# Reshaping an antibody against Toll-like receptor 5

The target was Toll-like receptor 5 from Lingula unguis, possibly just one domain of it. Its binding site combined a largely helical hydrophobic patch with loops rich in charged and polar residues.

Target sequence: MEVESCHYDAYLIHGSFDKLVVEKVLKAVESHKIRCCYAPRDFKSTESTEANINEAVALSRCAVDFLSRNSIRENWCKHARELAVVKSIEVEDFVVIPAILDVKWSDLPYGYKARKTIQMDSQDFIPTLVKAIKGPTADPCYGELRSENENVKQENNLLRSENENLKAELQEMRQQLEDSNALIRQQKADMQKEVTFN

The binder was an antibody Fv with a heavy chain (HC) and a light chain (LC).

Starting sequences: VH: QVQLQQSGPELVRPGVSVKISCKGSGYTFTNFTMHWVKQSHAESLEWIGVISLSDRETNYNQKFKDKATMTVDISSSTAYLELARLTSEDSAIYYCARGQQFGFYLEYWGQGTLVTVSS VL: DIVMTQTPKFLLVSAGDKVTITCKASQSVQSYLTWYQQKPGQSPKLLIYYIDNRHTGVPDRFTGSGYGTDFTFTISTVQAEDLAVYFCQQGGSGIYTFGGGTKVEIK

This is the structural model for those sequences.
Amino acid sequence: MEVESCHYDAYLIHGSFDKLVVEKVLKAVESHKIRCCYAPRDFKSTESTEANINEAVALSRCAVDFLSRNSIRENWCKHARELAVVKSIEVEDFVVIPAILDVKWSDLPYGYKARKTIQMDSQDFIPTLVKAIKGPTADPCYGELRSENENVKQENNLLRSENENLKAELQEMRQQLEDSNALIRQQKADMQKEVTFN
Amino acid sequence: QVQLQQSGPELVRPGVSVKISCKGSGYTFTNFTMHWVKQSHAESLEWIGVISLSDRETNYNQKFKDKATMTVDISSSTAYLELARLTSEDSAIYYCARGQQFGFYLEYWGQGTLVTVSS
Amino acid sequence: DIVMTQTPKFLLVSAGDKVTITCKASQSVQSYLTWYQQKPGQSPKLLIYYIDNRHTGVPDRFTGSGYGTDFTFTISTVQAEDLAVYFCQQGGSGIYTFGGGTKVEIK
């Protein structure tokens, strides 16, 4: 069975406030005959943001994750990052390339501390990024992927465990919100009794 | 070691043009941007604009669009600022400063060029 | 244009004192806020970029903090060689603007 070729060489994950700098990167990278998926240009207005993100990850050979203090916090960036990281564990040919704008190492998303990052203020940023997108070979199934098989498998298991923990945290947070709403309703009822007592 | 060497002081009459140079060394010139900054007095820094050294794209502060022209000679690693139709209000120290291609700060500065417009 | 309001304009302090300078932006500049030092007769020198990252060779007595519109620069124990004008700068809008400067003098 043949694998369909990717529509994009790289999906650019970025915060909404980082558009100006990412557009400069986009121009420089595409001048090296690299096809990027860039949300402001390439996302379909007829689809939800979630559907566009799912398609961008599915149709790209890799993802470049532009890490800024704002992009770390944005919900849609978190979602795109999560999908790309999961794909990088499940698909041998797919990689996530962290590009650091202003995030300290201590604040990097989990799993990125063990990866080679590219500093955007480095002299060699564009050549390094282009090399990382193209890879040592045009087909990442050769060479290094076989030697890294055990490392990828271990990382996959770790990320699956973290995803389950995050799901459990989300459920707990939803329950805490429900409990807080119940408390607020009780406080309103108590306040109403005090008013009528007067 | 990164160095930005600017041309010497200029004393000029009103209405004349002046062209200031800034030679970069110790780094790959085209991997960065060059900014120009005006200092009229000790507590006044004004950004004039930026030129991208890889593609010569410019972005000017609107205040200086009709006053300043930024150019570059890649082969000599030299950026230029031309100031037109000078008045006494153009008397200042002018700095070049190297910026990041993908960043928002000015890492290295030239020594400054004093421009004095005598009336 | 984003206006950067820097306070105070002037500080006269003794060696060993703590210096605090604030910079307020007219609209959010996110984390793209930088601090420069300009000693008498010299060009500006980068101290801190992106709020709190010290440039190479900058002593750890120089720190920055803040986010969005409100930023603070601190010299924990000022020394005689810290006599200078200090400027904040934003660049995240694609147009760079500077604060009005703070002159720090040492008794």
């Amino acid at each position: 069975m043949e694998v369909e070729s990717c529509h994009y060489d790289a999906y650019l994950i970025h915060g909404s406030f980082d558009k100006l700098v990412v557009e400069k990167v986009l121009k420089a990278v595409e001048s090296h005959k690299i096809r990027c998926c860039y949300a402001p240009r390439d996302f379909k207005s007829t689809e939800s943001t979630e559907a566009n993100i799912n398609e961008a990850v599915a149709l790209s050979r890799c993802a470049v994750d532009f890490l800024s203090r704002n992009s770390i916090r944005e919900n849609w960036c978190k979602h795109a990052r999560e999908l790309a990281v999961v794909k990088s564990i499940e698909v041998e040919d797919f990689v996530v390339i962290p590009a650091i704008l202003d995030v300290k190492w201590s604040d990097l998303p989990y799993g990125y501390k063990a990866r080679k990052t590219i500093q955007m203020d480095s002299q060699d940023f564009i050549p390094t990024l282009v090399k990382a997108i193209k890879g040592p070979t045009a087909d990442p199934c050769y060479g290094e992927l076989r030697s890294e098989n055990e490392n990828v498998k271990q990382e996959n298991n770790l990320l699956r465990s973290e995803n389950e923990n995050l799901k459990a945290e989300l459920q707990e947070m939803r329950q805490q919100l429900e409990d807080s709403n119940a408390l607020i309703r009780q406080q309103k009822a108590d306040m109403q009794k005090e008013v009528t007592f007067n | 070691q990164v160095q930005l060497q600017q041309s010497g002081p200029e004393l000029v009459r009103p209405g004349v043009s002046v062209k200031i140079s800034c030679k970069g060394s110790g780094y790959t010139f085209t991997n960065f941007t060059m900014h120009w900054v005006k200092q009229s007095h000790a507590e006044s820094l004004e950004w004039i604009g930026v030129i991208s050294l890889s593609d010569r794209e410019t972005n000017y502060n609107q205040k200086f669009k009709d006053k300043a022209t930024m150019t570059v000679d890649i082969s000599s690693s030299t950026a230029y600022l031309e100031l037109a139709r000078l008045t006494s209000e153009d008397s200042a120290i002018y700095y070049c400063a190297r910026g990041q291609q993908f960043g928002f700060y000015l890492e290295y500065w030239g020594q400054g060029t004093l421009v004095t417009v005598s009336s | 244009d984003i206006v950067m309001t820097q306070t105070p304009k002037f500080l006269l302090v003794s060696a060993g004192d703590k210096v605090t300078i604030t910079c307020k932006a007219s609209q959010s500049v996110q984390s793209y806020l930088t601090w420069y030092q300009q000693k008498p007769g010299q060009s500006p020198k980068l101290l801190i970029y992106y709020i709190d990252n010290r440039h190479t060779g900058v002593p750890d007595r120089f720190t920055g903090s803040g986010y969005g519109t409100d930023f603070t620069f601190t010299i924990s124990t000022v020394q005689a060689e810290d006599l200078a004008v200090y400027f904040c700068q934003q660049g995240g809008s694609g147009i760079y603007t500077f604060g009005g400067g703070t002159k720090v003098e040492i008794k």

All structures were computed, and every verdict on binding came from those models rather than from measurement. Numbering is sequential along each chain, and residues without an HC or LC label belong to the target. Each round began from the parent, the best design so far, and only swaps that improved on it were carried forward.

## The light-chain edge and the hydrophobic patch

Round 1 combined HC F32→I + HC Q100→E + LC S31→F + LC Y50→F. The original HC residues lay against Q123 and D121, respectively. LC S31 hydrogen-bonded to D102, while LC Y50 touched R69, L101 and D102. The predicted outcome was a large loss of affinity, with no reliable binding pose. A lost hydrogen bond or a new acid beside D121 may have contributed.

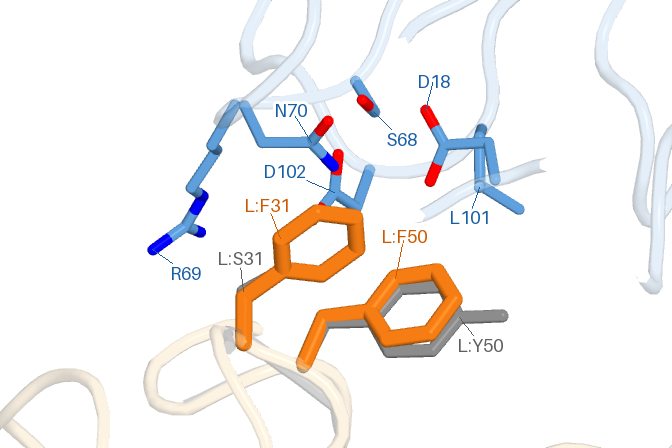
LC Y50→F + LC S31→F are overlaid on the parent's pose near R69, L101 and D102, with old side chains gray, new ones orange and target residues blue. Dashes in these pictures mark polar contacts in a single prediction; the discussion ignores those that don't recur across predictions.

Round 2 tried LC S31→K alone, replacing the hydrogen-bond partner of D102. Next to the parent, this variant was predicted to bind far worse, and it could not be placed with confidence. Although lysine complements aspartate in charge, it may have been too long for this spot.

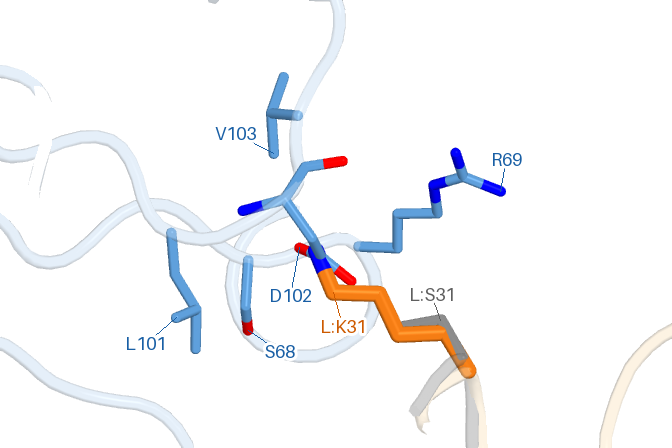
LC S31→K is overlaid on the parent's pose near L101 and D102.

In round 3, LC Y50→M removed the ring resting on L101 and D102. In modelled binding, the swap made the antibody far inferior to the parent. No dependable pose emerged, suggesting that a flexible chain could not replace the flat aromatic surface.

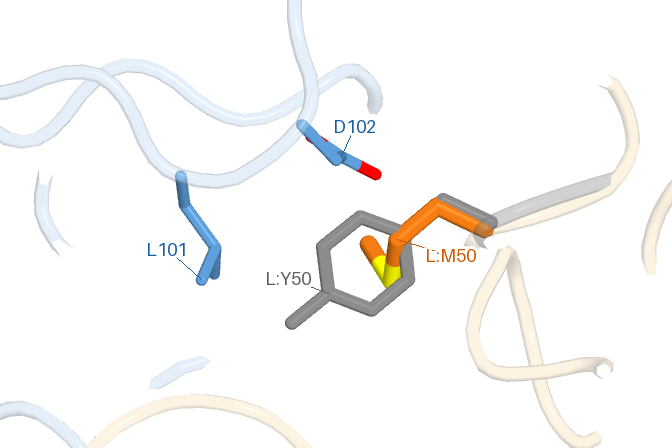
LC Y50→M is overlaid on the parent's pose beside L101 and D102.

Round 4 paired HC F102→W + HC F104→M. HC F102 sat among V21, K24, V25, M120, F125 and I126, and HC F104 touched V21. The prediction was a steep drop in affinity, with the pose left uncertain. Tryptophan may have crowded the patch, though methionine could also have been responsible.

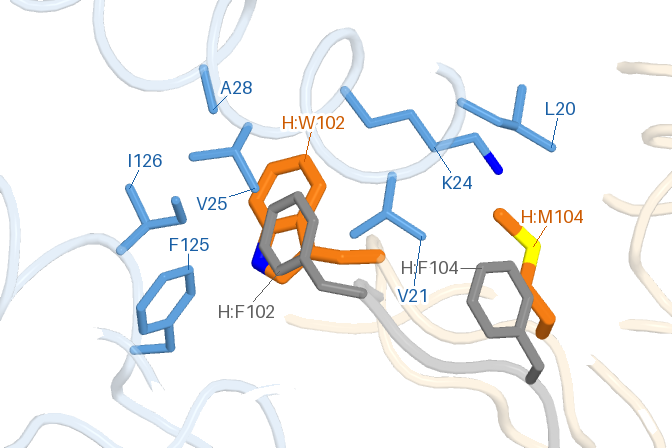
HC F102→W + HC F104→M appear with V21, K24, V25, F125 and I126.

Round 5 introduced HC S52→T + HC Q100→N + HC F102→Y + LC Q30→H. HC S52 had no lasting contact, HC Q100 touched D121, HC F102 covered the hydrophobic patch, and LC Q30 leaned on F17. Compared with the parent, the variant was predicted to bind better, and it became the new parent.

The pose shifted. HC N100 added a hydrogen bond to the D121 backbone, HC Y102 and LC H30 kept their predecessors' partners, and HC T52 stayed uninvolved. Elsewhere, HC Q101 gained a backbone hydrogen bond with K24 and LC I51 met R69, while HC N31 lost its packing against Q123. The shorter amide plausibly suited D121, but no swap was isolated.

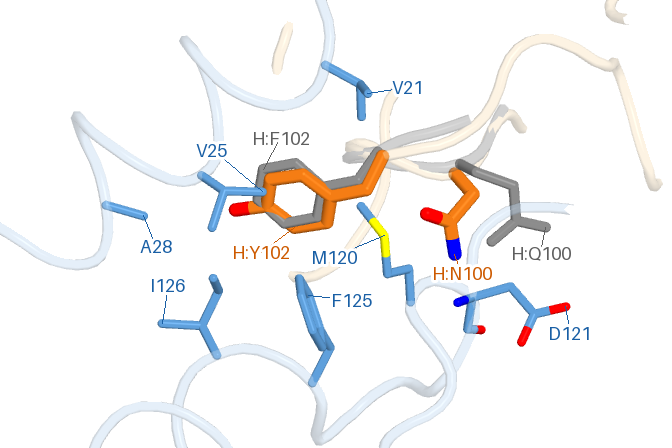
HC F102→Y + HC Q100→N appear near V21, M120, D121 and F125, with the old binder overlaid on the new pose.

Round 6 tested HC N31→S + HC Y102→I + LC Y32→W + LC S93→W. HC Y102 filled the patch, and LC Y32 hydrogen-bonded to D18 and touched L101. HC N31 and LC S93 only grazed Q123 and L20, respectively. For predicted binding, this set was inferior to the parent.

In a shifted pose, HC I102 missed I126, and LC W32 lay on L101 and D102 without bonding to D18. The HC Q101 bond to K24 also disappeared. These losses probably outweighed a hydrogen bond gained between LC N53 and K104.

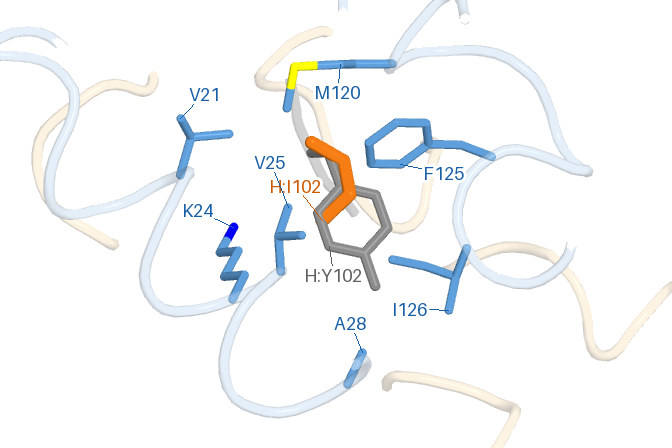
HC Y102→I appears among V21, V25, M120, F125 and I126.

## The charged loops and the rim

Round 7 made HC T28→H + LC D52→E + LC T56→H + LC G92→I. LC D52 formed salt bridges with R69 and K104, while the other three brushed Q123, K167 and L20, respectively. The computed result was a large loss of affinity and no trustworthy pose. Glutamate's extra carbon may have misaligned both bridges, though the accompanying swaps clouded that reading.

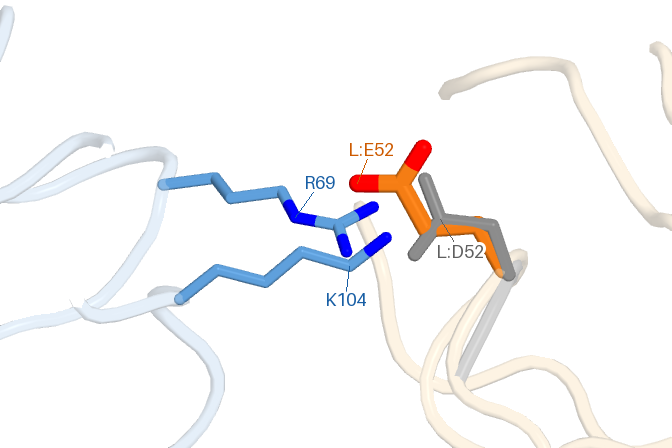
LC D52→E is overlaid on the parent's pose beside R69 and K104.

In round 8, LC T56→P changed a residue that scarcely reached K167. Beside the parent, the variant was expected to bind worse. Proline made no stable contact, and both the HC Q101 bond to K24 and the LC I51 packing against R69 vanished. Its constrained backbone may have disturbed the fit from a distance.

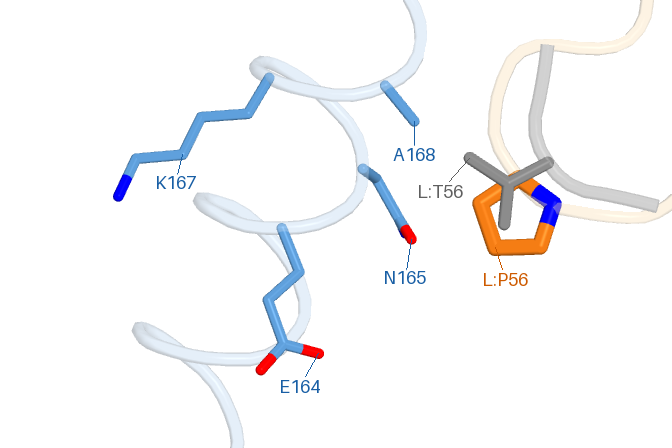
LC T56→P appears near E164, N165, K167 and A168.

Round 9 combined HC F104→L + LC Y32→R + LC I51→T + LC H55→Y. HC F104 touched V21, LC Y32 engaged D18 and L101, LC I51 met R69, and LC H55 had no regular partner. In modelled binding, the combination fell below the parent.

LC R32 lay against F17 and formed salt bridges with D18 and D102, and HC N31 regained Q123. However, HC L104 and LC T51 only skimmed their partners, and the K24 hydrogen bond was lost. Weaker packing may have cost more than the charge pairs returned.

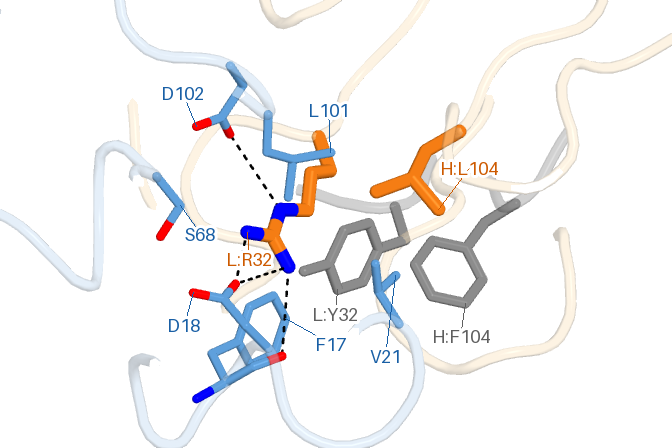
LC Y32→R + HC F104→L appear with F17, D18, V21 and D102.

## The first CDR of each chain

Round 10 tried HC F32→V, replacing a ring that rested on Q123. The predicted outcome was a gain of affinity, and the swap was kept. Valine itself made no persistent contact, but HC F29 and HC N31 now packed against Q123, and HC N31 hydrogen-bonded to the S122 backbone. A smaller side chain apparently let its neighbours settle closer.

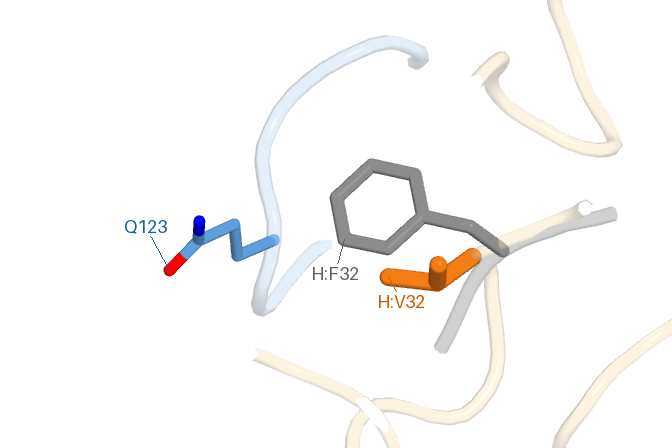
HC F32→V appears beside Q123.

Round 11 paired HC E107→D + LC Y32→R. HC E107 had no steady partner on the target, while LC Y32 still contacted D18 and L101. Next to the parent, the variant was predicted to bind better, so both swaps went forward.

LC R32 formed a salt bridge with D18, packed against F17 and hydrogen-bonded to its backbone. HC N31 bonded to the Q123 backbone and LC N53 to K104, although HC F29 and HC N31 stopped packing against Q123. Arginine beside an acid offers a plausible explanation, but an indirect effect of HC D107 could not be excluded.

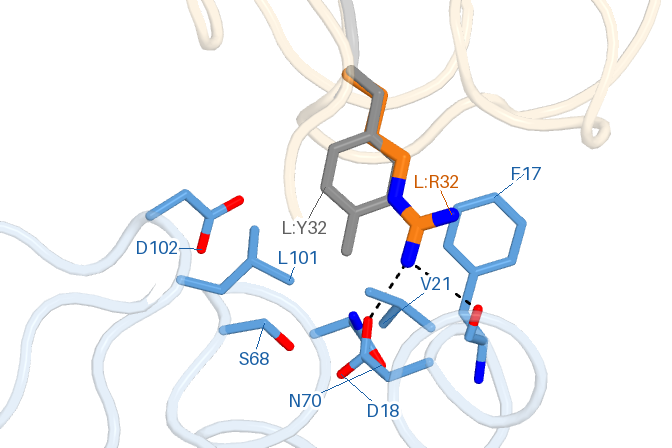
LC Y32→R appears with F17, D18, L101 and D102.

## Positions flanking the main contacts

In round 12, HC Q101→I altered the residue sharing a backbone hydrogen bond with K24. In predicted binding, the swap left the antibody about on par with the parent, and it was not kept. Isoleucine packed against K24 instead, perhaps an even trade.

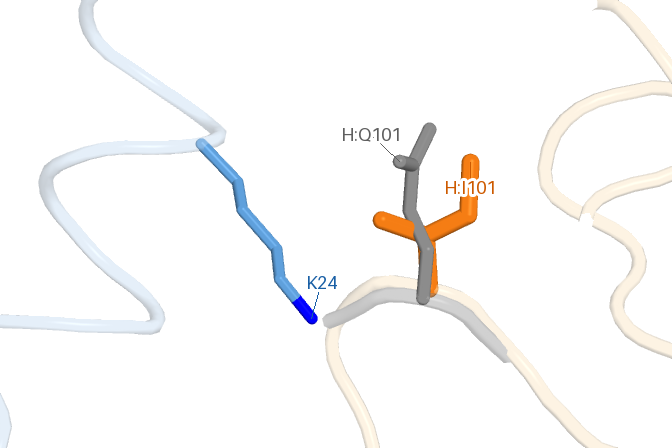
HC Q101→I appears beside K24.

Round 13 tested LC G92→I, where glycine lightly touched F17. The prediction was a loss of affinity. Isoleucine found no lasting contact, and LC R32 lost its packing against F17. The added bulk may have displaced the arginine or strained a loop that needed glycine's flexibility.

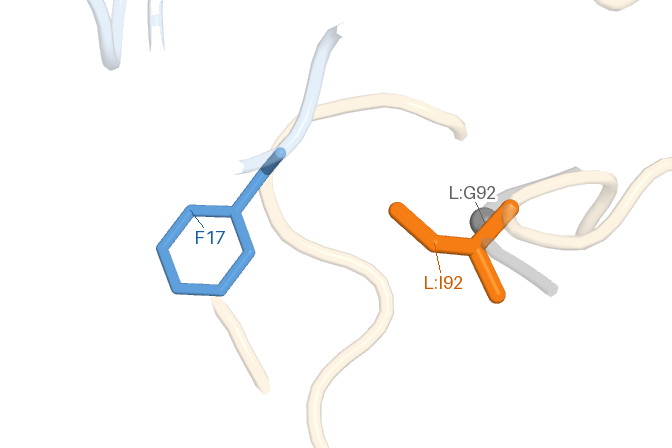
LC G92→I appears near F17.

Round 14 made HC R56→G at a position with no consistent target contact. Compared with the parent, the variant was expected to bind about equally well, and it was set aside. Glycine was likewise uninvolved, suggesting that this side chain mattered little.

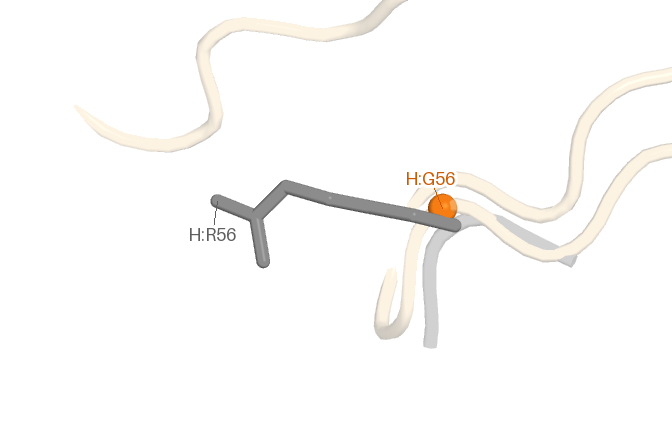
HC R56→G is shown with the old binder overlaid on the new pose and no target residue near enough to draw.

Round 15 joined HC R56→G + LC I51→T. The former position lacked a partner, and LC I51 by now only grazed R69. In modelled binding, the pair was roughly level with the parent, which stayed in place. Threonine also grazed R69, so there was probably little packing to lose.

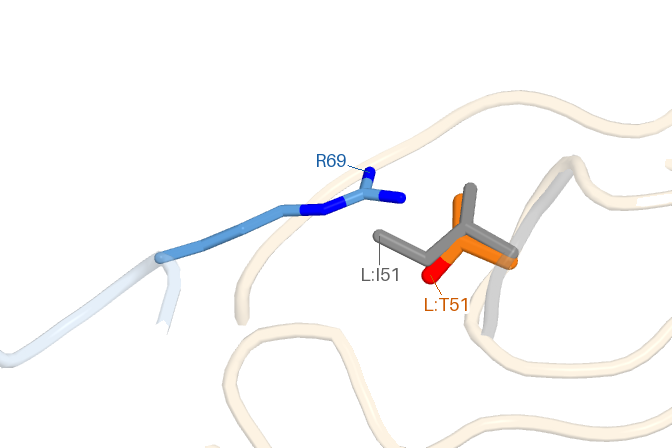
LC I51→T appears near R69, with the old binder overlaid on the new pose.

Round 16 tried LC S28→H + LC I51→R, replacing residues in faint contact with F17 and R69, respectively. The predicted outcome was reduced affinity. LC H28 had no stable partner, and LC R51 put a positive charge near R69. LC R32 gained a salt bridge to D102, but LC S31, LC Y50 and LC N53 lost their hydrogen bonds. Repulsion between LC R51 and R69 may have loosened this edge.

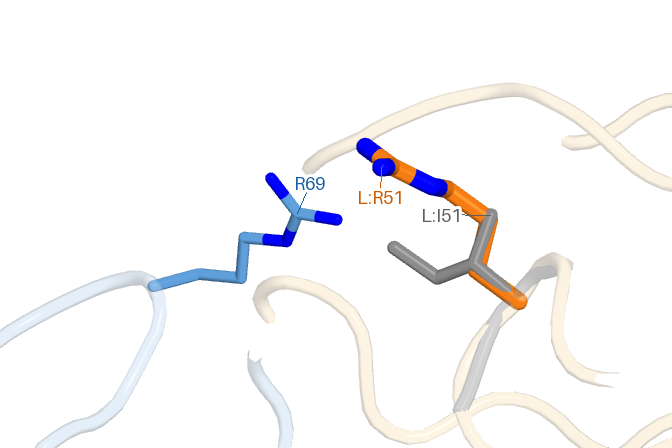
LC I51→R appears beside R69, with the old binder overlaid on the new pose.

## The whole interface

The best design came from round 11 and was predicted to bind far better than the start, with a confidently modelled interface. It carried HC F32→V + HC S52→T + HC Q100→N + HC F102→Y + HC E107→D + LC Q30→H + LC Y32→R.

Final sequences: VH: QVQLQQSGPELVRPGVSVKISCKGSGYTFTNVTMHWVKQSHAESLEWIGVITLSDRETNYNQKFKDKATMTVDISSSTAYLELARLTSEDSAIYYCARGNQYGFYLDYWGQGTLVTVSS VL: DIVMTQTPKFLLVSAGDKVTITCKASQSVHSRLTWYQQKPGQSPKLLIYYIDNRHTGVPDRFTGSGYGTDFTFTISTVQAEDLAVYFCQQGGSGIYTFGGGTKVEIK

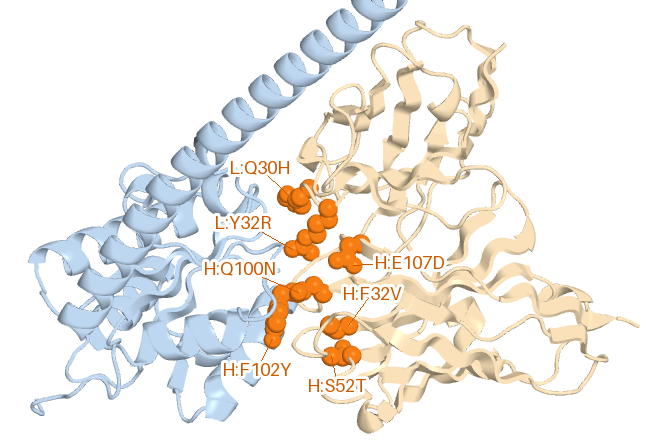
The final complex shows the target in pale blue and the binder in pale orange, with side chains that differ from the start as orange spheres.

On the heavy chain, the predictions favored single aromatic rings, with HC Y102 across the hydrophobic patch and HC F104 against V21 and L101. Around them, polar HC T28, HC N31, HC N100 and HC Y105 hydrogen-bonded to the loop from D121 to Q123, apparently helped by a compact HC V32.

On the light chain, they favored aromatic LC Y50 over L101 and D102, small polar LC S31 beside D102, and LC H30 against F17. Complementary charges completed the fit, with LC R32 facing D18 and LC D52 bridging R69 and K104.

The predictions argued against lysine in place of LC S31, methionine for LC Y50, proline for LC T56 and bulk at LC G92. Less certainly, because those swaps came in groups, they also disfavored resizing the two HC rings, lengthening LC D52 or placing a positive charge beside R69.